# Designing a minibinder against GrpE

The target is protein GrpE from Actinomycetes.

Target sequence: MDNLRKRYARELDRERAAERSRVAGAWLPVVDNLERAIGHAGDRSDAVIEGVRSILENALQVLEQLGFPRDAEAGVPFDPGRHEVVSVVDHPDSAPGTVLEVLRPGYGEGSRQLRPAAVVVSRRGE

Starting binder: MSPKLRKLIEKYKKIVAEAKKLAERFDKGIDIKKVEKQMKEVQKEAKKVGKQIREEIKKMLERQ

Predicted structure:
Amino acid sequence: MDNLRKRYARELDRERAAERSRVAGAWLPVVDNLERAIGHAGDRSDAVIEGVRSILENALQVLEQLGFPRDAEAGVPFDPGRHEVVSVVDHPDSAPGTVLEVLRPGYGEGSRQLRPAAVVVSRRGE
Amino acid sequence: MSPKLRKLIEKYKKIVAEAKKLAERFDKGIDIKKVEKQMKEVQKEAKKVGKQIREEIKKMLERQ
Repeated sequence: MDNLRKRYARELDRERAAERSRVAGAWLPVVDNLERAIGHAGDRSDAVIEGVRSILENALQVLEQLGFPRDAEAGVPFDPGRHEVVSVVDHPDSAPGTVLEVLRPGYGEGSRQLRPAAVVVSRRGE
Repeated sequence: MSPKLRKLIEKYKKIVAEAKKLAERFDKGIDIKKVEKQMKEVQKEAKKVGKQIREEIKKMLERQ
């Protein structure tokens, strides 16, 4: 009896995790589209682009509530659980294996990662 | 995912498309005052629909 209850609980947890991921997956293009629009605006700070930033902030709150916070943190050690390396460069002013730049934000953390952050990492001394 | 949440997500996508269109028109200098007014309305709608989405997600998570 106890093993049957444990199996049902695990299956329900998997189904709820899958539902969160499906909603987040449907939402992620919204966030990416807004990030691109802001990127194209460059250094504009007019009321229109600030409106776009406000819309993005609202969209990011949805991902956070689903359990997928934005990861765009640079200056931290590379972590294969958080990051996907796109390139490696020589950077003498930082420790080897440091995230120098986040090219594309990641979303999620720990066991609930939607996608890793795409990063540039410093090379070990050569 | 509930039908209501799916509809709200699609509504938000349309709001984002409109915001992008307004940003492009502003960048080209077309009808700047009208575009600024329209963006204020788009922001209000995004805030409203975003709140509705977060409320639906809260209901979904509470049923877990």

Every structure here, and every gain, loss or tie, is a computational estimate rather than a measurement.

## Tyr12→Met

Q: Tyr12, in the binder's first helix, packs against target Trp27, Val30 and Ile55 and hydrogen-bonds to the Ile55 backbone. What happens with methionine?

A: The candidate is predicted to bind more weakly and is discarded. Met12 keeps Trp27 and Val30 but loses Ile55, probably because it lacks tyrosine's broad ring and hydroxyl.

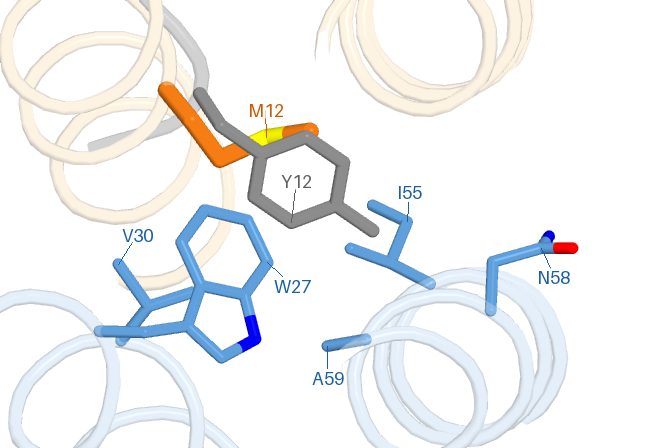
Tyr12→Met near target Trp27, Val30 and Ile55, with the old side chain gray, the new one orange and target residues blue. Here and below, any dashes link polar atoms that lie close in one sampled model; only those that persist from model to model count as bonds in the text.

## Val42→Glu

Q: Val42, in the binder's second helix, only grazes target Ile55. How does glutamate fare?

A: It scores far below the working design, with no reliable pose. A charge beside hydrophobic Ile55 is plausibly costly.

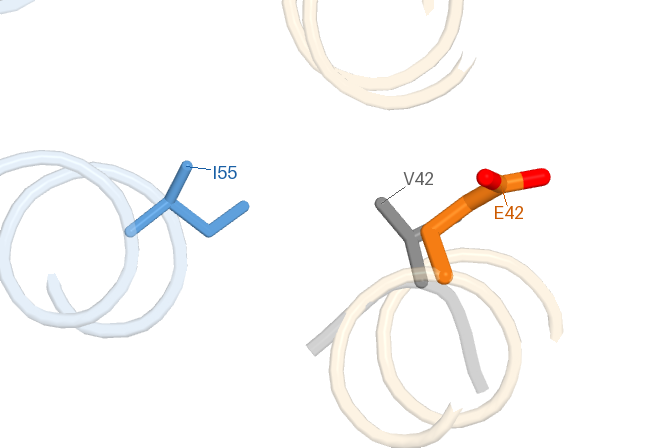
Val42→Glu overlaid on the earlier pose, beside target Ile55.

## Lys47→Glu + Arg54→Tyr

Q: Binder Lys47 brushes target Asn58, while Arg54 hydrogen-bonds to target Gln61 and Gln65. What follows from changing both?

A: The modelled interface deteriorates sharply, and its placement becomes uncertain. Losing arginine's flexible hydrogen-bonding arm may matter, but neither mutation is isolated.

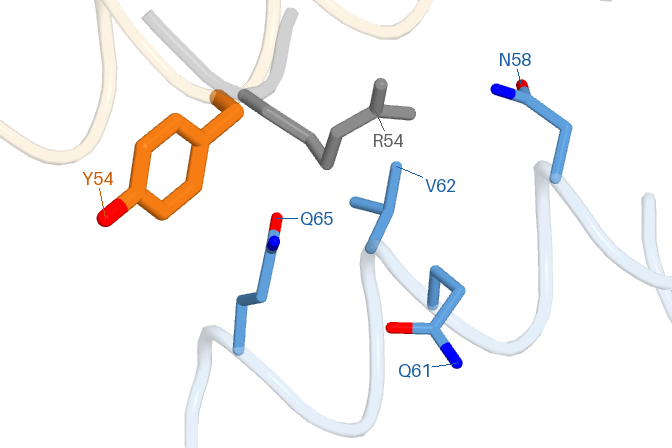
Arg54→Tyr near target Asn58, Gln61, Val62 and Gln65.

## Ile32→Leu + Gln43→Glu

Q: In the second helix, Ile32 has no lasting target contact and Gln43 rests against target Gly51. What does this pair do?

A: It is expected to enhance affinity and becomes the working design. Leu32 stays off the interface and Glu43 still meets Gly51, so the contacts leave the gain unexplained.

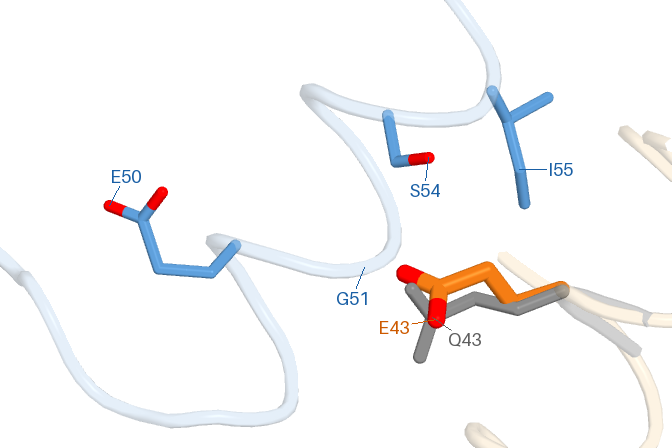
Gln43→Glu near target Glu50, Gly51, Ser54 and Ile55.

## Ala23→Val

Q: Ala23, in the binder's first helix, hardly reaches target Arg44, Val48 and Val52. What does valine change?

A: The modelled interface improves, and the mutation is kept. Binder Val23 packs against target Val48, its extra methyl groups probably filling a hydrophobic gap.

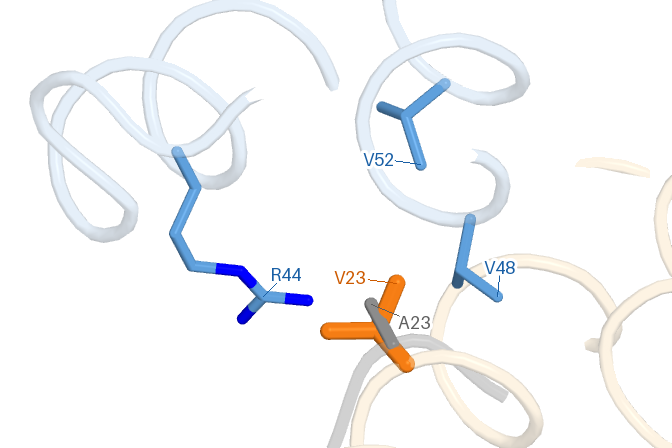
Ala23→Val near target Arg44, Val48 and Val52.

## Leu5→Val + Asp27→Glu + Arg54→Ile

Q: Binder Leu5 touches target Val23, Asp27 forms a salt bridge with target Arg44, and Arg54 now hydrogen-bonds to target Asn58, Gln61 and Gln65. How do these substitutions compare?

A: The candidate is predicted to bind much more weakly. Val5 and Glu27 preserve their contacts, but Ile54 only packs against target Val62 and Gln65. The missing hydrogen bonds are a likely, though unproven, cause.

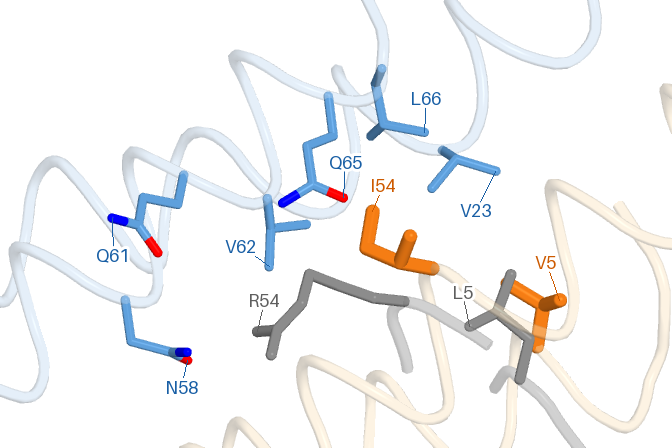
Arg54→Ile and Leu5→Val with target Val23, Asn58, Gln61, Val62 and Gln65.

## Tyr12→Met

Q: Binder Tyr12 now also contacts target Ala59 and hydrogen-bonds to target Asn58. How does methionine fare in this setting?

A: It is expected to reduce affinity greatly, and no dependable pose emerges. Tyrosine's combination of packing and polar contacts seems hard to replace.

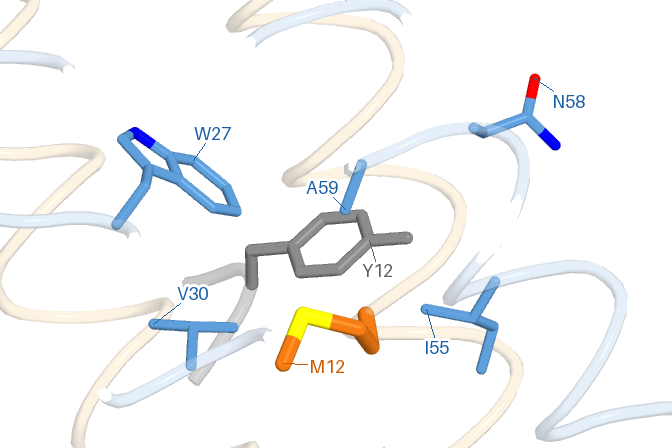
Tyr12→Met near target Trp27, Val30, Ile55, Asn58 and Ala59.

## Glu43→Leu + Arg54→Tyr + Met60→Ala

Q: Along the second helix, Glu43 meets target Gly51, Arg54 bonds to target Asn58, Gln61 and Gln65, and Met60 lies against target Glu19 and Val23. What if all three change?

A: The candidate scores far below the working design and has no trustworthy placement. Lost hydrogen bonding at 54 or lost bulk at 60 could contribute.

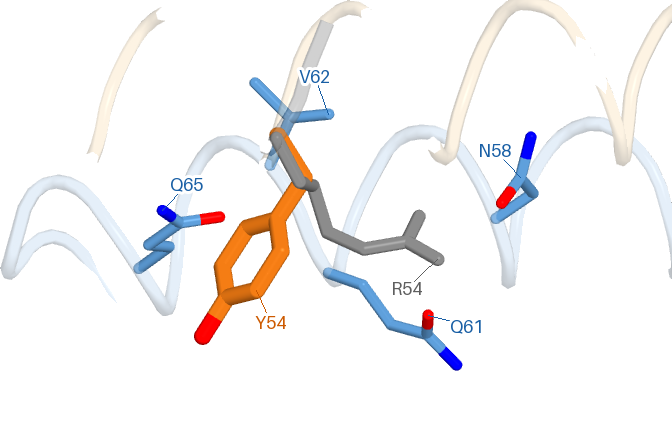
Arg54→Tyr overlaid on the earlier pose, near target Asn58, Gln61 and Gln65.

## Val35→Thr

Q: Binder Val35 lightly touches target Val48. What does similarly shaped threonine do?

A: Much weaker binding is predicted, without a reliable pose. Threonine exchanges a methyl for a hydroxyl, but so slight a contact does not explain the drop.

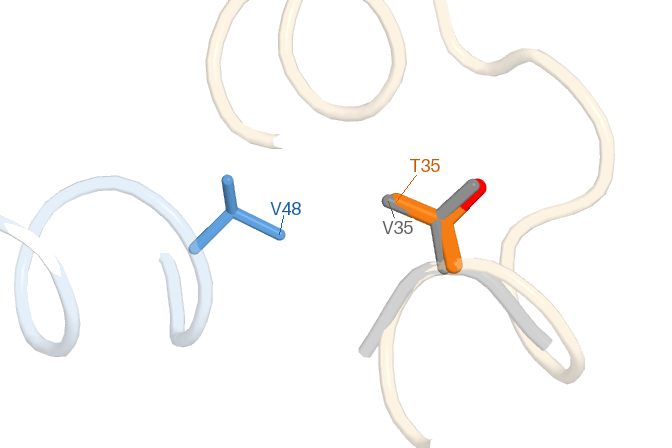
Val35→Thr overlaid on the earlier pose, beside target Val48.

## Ile53→Thr

Q: Binder Ile53 packs against target Trp27 and Val62. How does a smaller, more polar residue compare?

A: It scores level with the working design and is not adopted. Thr53 keeps both contacts, suggesting that a short branched side chain suffices.

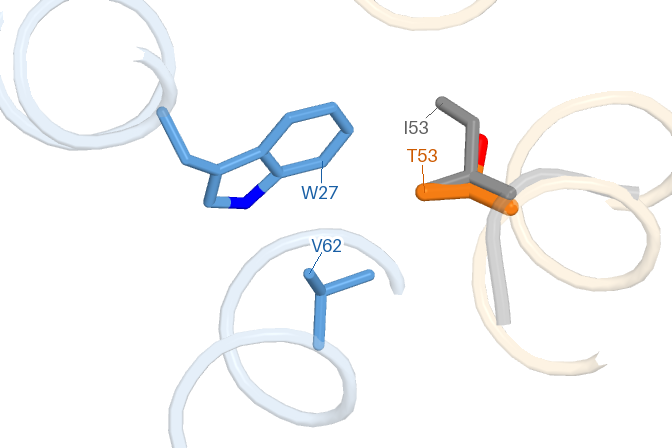
Ile53→Thr beside target Trp27 and Val62.

## Ala19→Pro + Phe26→Gln + Leu61→Tyr

Q: Binder Ala19 grazes target Ile55, Phe26 covers target Asp46 and Val48, and Leu61 leans on target Arg20. What is the combined effect?

A: The modelled interface deteriorates severely, leaving the pose unresolved. Proline may disrupt the first helix, though the other mutations could share responsibility.

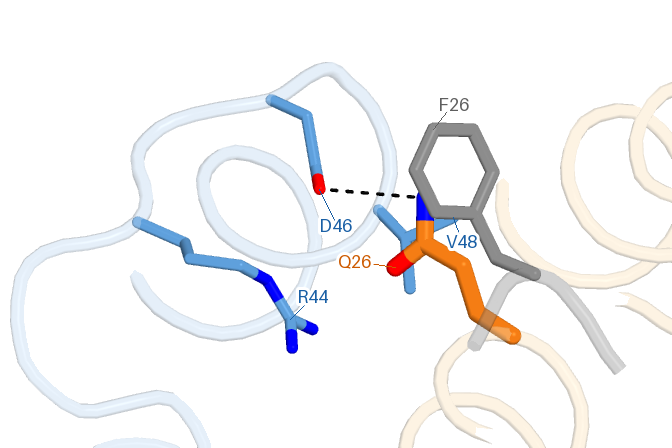
Phe26→Gln near target Arg44, Asp46 and Val48.

## Val23→Leu + Phe26→Ala

Q: Binder Val23 and Phe26 both touch target Val48, and Phe26 also meets target Asp46. What happens when one grows and the other shrinks?

A: Predicted affinity is about unchanged, so the working design stays. Leu23 reaches target Ala37, Ile49 and Val52, while Ala26 retains only Val48. The added packing may offset the missing ring.

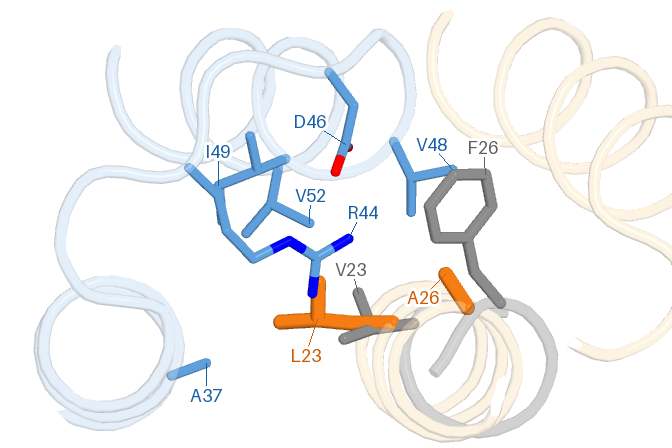
Val23→Leu and Phe26→Ala near target Ala37, Asp46, Val48, Ile49 and Val52.

## Ala19→Trp + Met60→Asn

Q: Binder Ala19 just reaches target Ile55, and Met60 packs against target Glu19 and Val23. How do tryptophan and asparagine fare?

A: The pair is expected to reduce affinity. The binder shifts pose, with Trp19 against target Val23, Trp27, Ala59, Val62 and Leu63, and Asn60 making no lasting contact. The large ring may not fit the original arrangement.

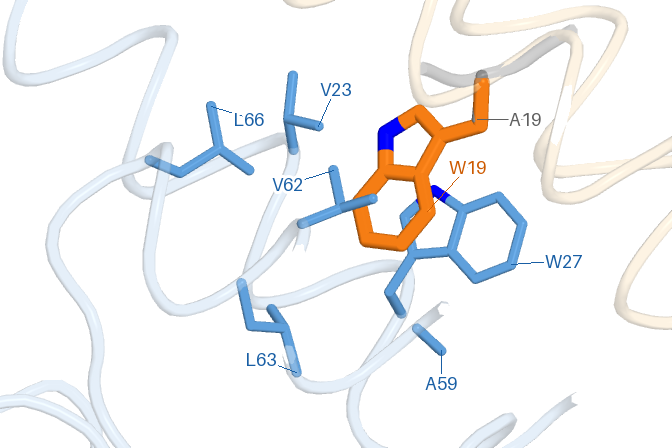
Ala19→Trp with the old binder overlaid on the new pose, near target Val23, Trp27, Val62 and Leu63.

## Ile57→Gln + Leu61→Ile

Q: Near the binder's C-terminus, Ile57 contacts target Val23, Gln65 and Leu66, and Leu61 contacts target Arg20. What do these replacements do?

A: The candidate is predicted to bind far more weakly. Gln57 keeps only Leu66, and Ile61 leaves Arg20, merely brushing Gln65 and Leu66. Together they probably loosen this end's packing.

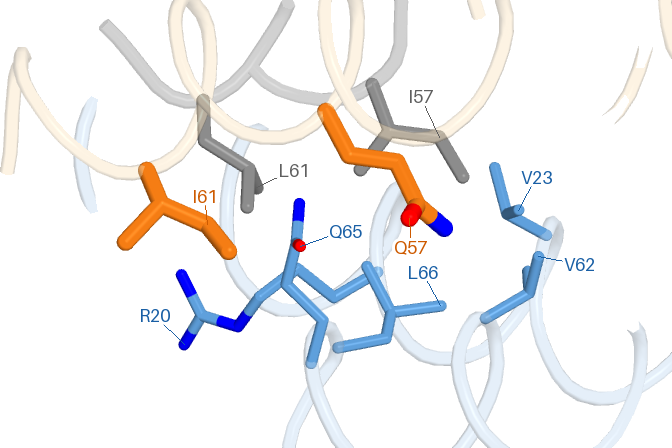
Ile57→Gln and Leu61→Ile near target Arg20, Val23, Gln65 and Leu66.

## Tyr12→Met + Val23→Ala

Q: Binder Tyr12 spans target Trp27, Val30, Ile55, Asn58 and Ala59, while binder Val23 meets target Val48. What follows from mutating both?

A: The candidate falls far below the working design, with no credible pose. This agrees with the single mutations, which favor tyrosine and valine at these positions.

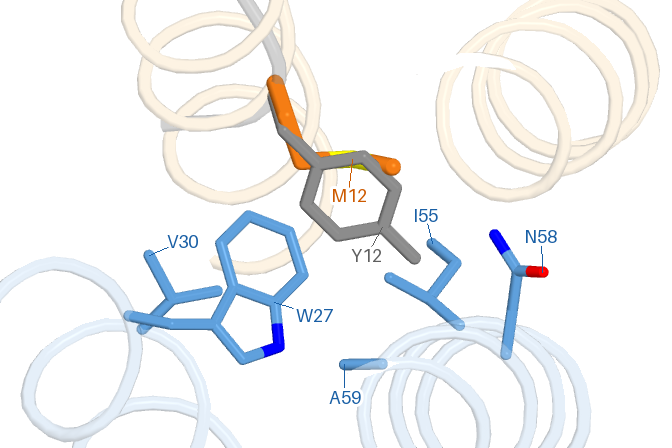
Tyr12→Met overlaid on the earlier pose, near target Trp27, Val30 and Ile55.

## Ala19→Ser + Asp27→Asn + Ala46→Glu

Q: Binder Ala19 skims target Ile55, Asp27 pairs with target Arg44, and Ala46 touches Ile55 while its backbone bonds to target Asn58. How does this set compare?

A: The modelled interface holds about even, and the set is not kept. Ser19 makes only light contacts, Asn27 hydrogen-bonds to Arg44, and Glu46 packs against Ile55 and bonds to Asn58. These may compensate for the lost salt bridge and for binder Tyr12 losing Ile55 and its Asn58 bond.

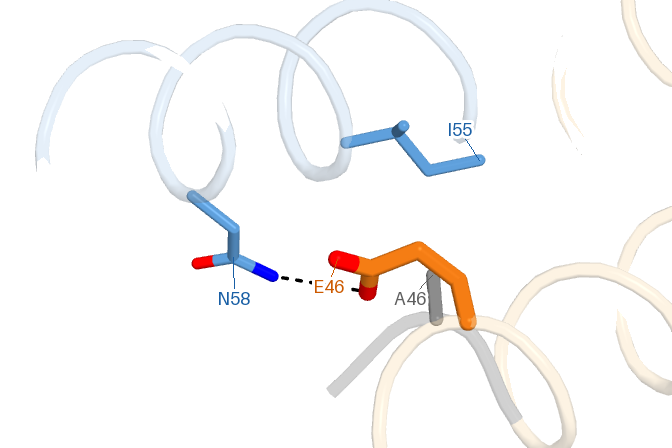
Ala46→Glu beside target Ile55 and Asn58.

## Met1→Tyr + Asp27→Tyr

Q: The binder's N-terminal Met1 touches target Val23 and bonds through its backbone to target Glu19, while Asp27 pairs with target Arg44. What do two tyrosines do?

A: Little change in affinity is expected, and the working design stands. Tyr1 packs against target Glu19, Arg22 and Val23, and Tyr27 against Arg44. Ring packing may make up for the polar interactions removed.

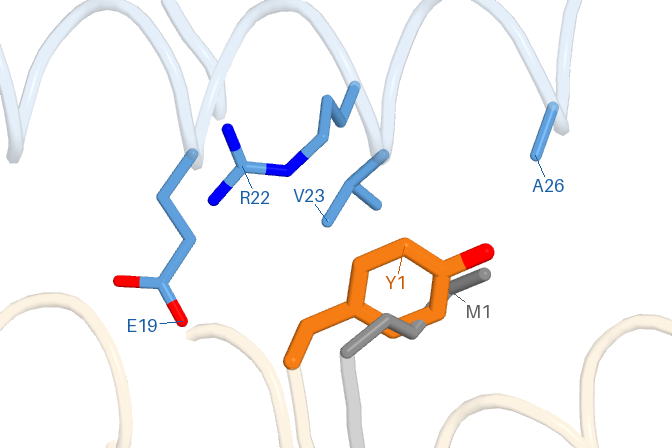
Met1→Tyr near target Glu19, Arg22, Val23 and Ala26.

## Lys20→Leu + Val35→Thr + Ile53→Thr

Q: Binder Lys20 hydrogen-bonds to target Asn33, Val35 grazes target Val48, and Ile53 packs against target Trp27 and Val62. What results from this combination?

A: It is predicted to bind more tightly and becomes the working design. Leu20 only brushes target Asn33 and Ala37, and both threonines keep their predecessors' contacts. Elsewhere, binder Ile9 gains target Ala26 and binder Gln64 bonds to target Arg20, though other contacts are lost. Alone, Thr35 scores far lower and Thr53 level, so Leu20 or the combination may be responsible; the contacts give no clear explanation.

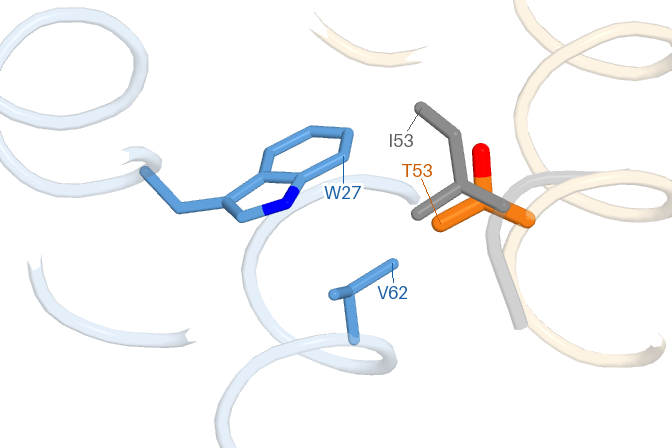
Ile53→Thr beside target Trp27 and Val62.

## The final design

The best design carries Lys20→Leu + Ala23→Val + Ile32→Leu + Val35→Thr + Gln43→Glu + Ile53→Thr. It scores far above the start, with a confidently modelled interface.

Final binder: MSPKLRKLIEKYKKIVAEALKLVERFDKGIDLKKTEKQMKEVEKEAKKVGKQTREEIKKMLERQ

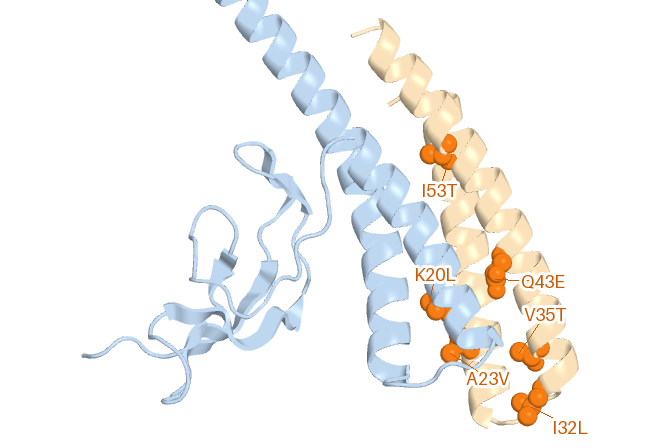
The final complex, with the target pale blue, the binder pale orange and side chains differing from the start as orange spheres.

## What this target wants

The predictions favor hydrophobic packing along the target's helices, edged by polar contacts. On the binder's first helix, they prefer tyrosine to methionine at 12, against target Trp27, Val30 and Ile55, and valine to alanine at 23, against target Val48. Leucine at 23 is tolerated alongside alanine at 26. Position 27 meets target Arg44 but, in the combinations tried, need not be charged.

On the second helix, either isoleucine or threonine at 53 suits target Trp27 and Val62. The predictions also favor keeping Arg54 for hydrogen bonds to target Gln61 and Gln65, and nonpolar Ile57, Met60 and Leu61 for packing, although these are only ever changed alongside other mutations.

They argue against glutamate at 42 and, less certainly, proline or tryptophan at 19. Threonine at 35 is disfavored alone and succeeds only together with Leu20 and Thr53.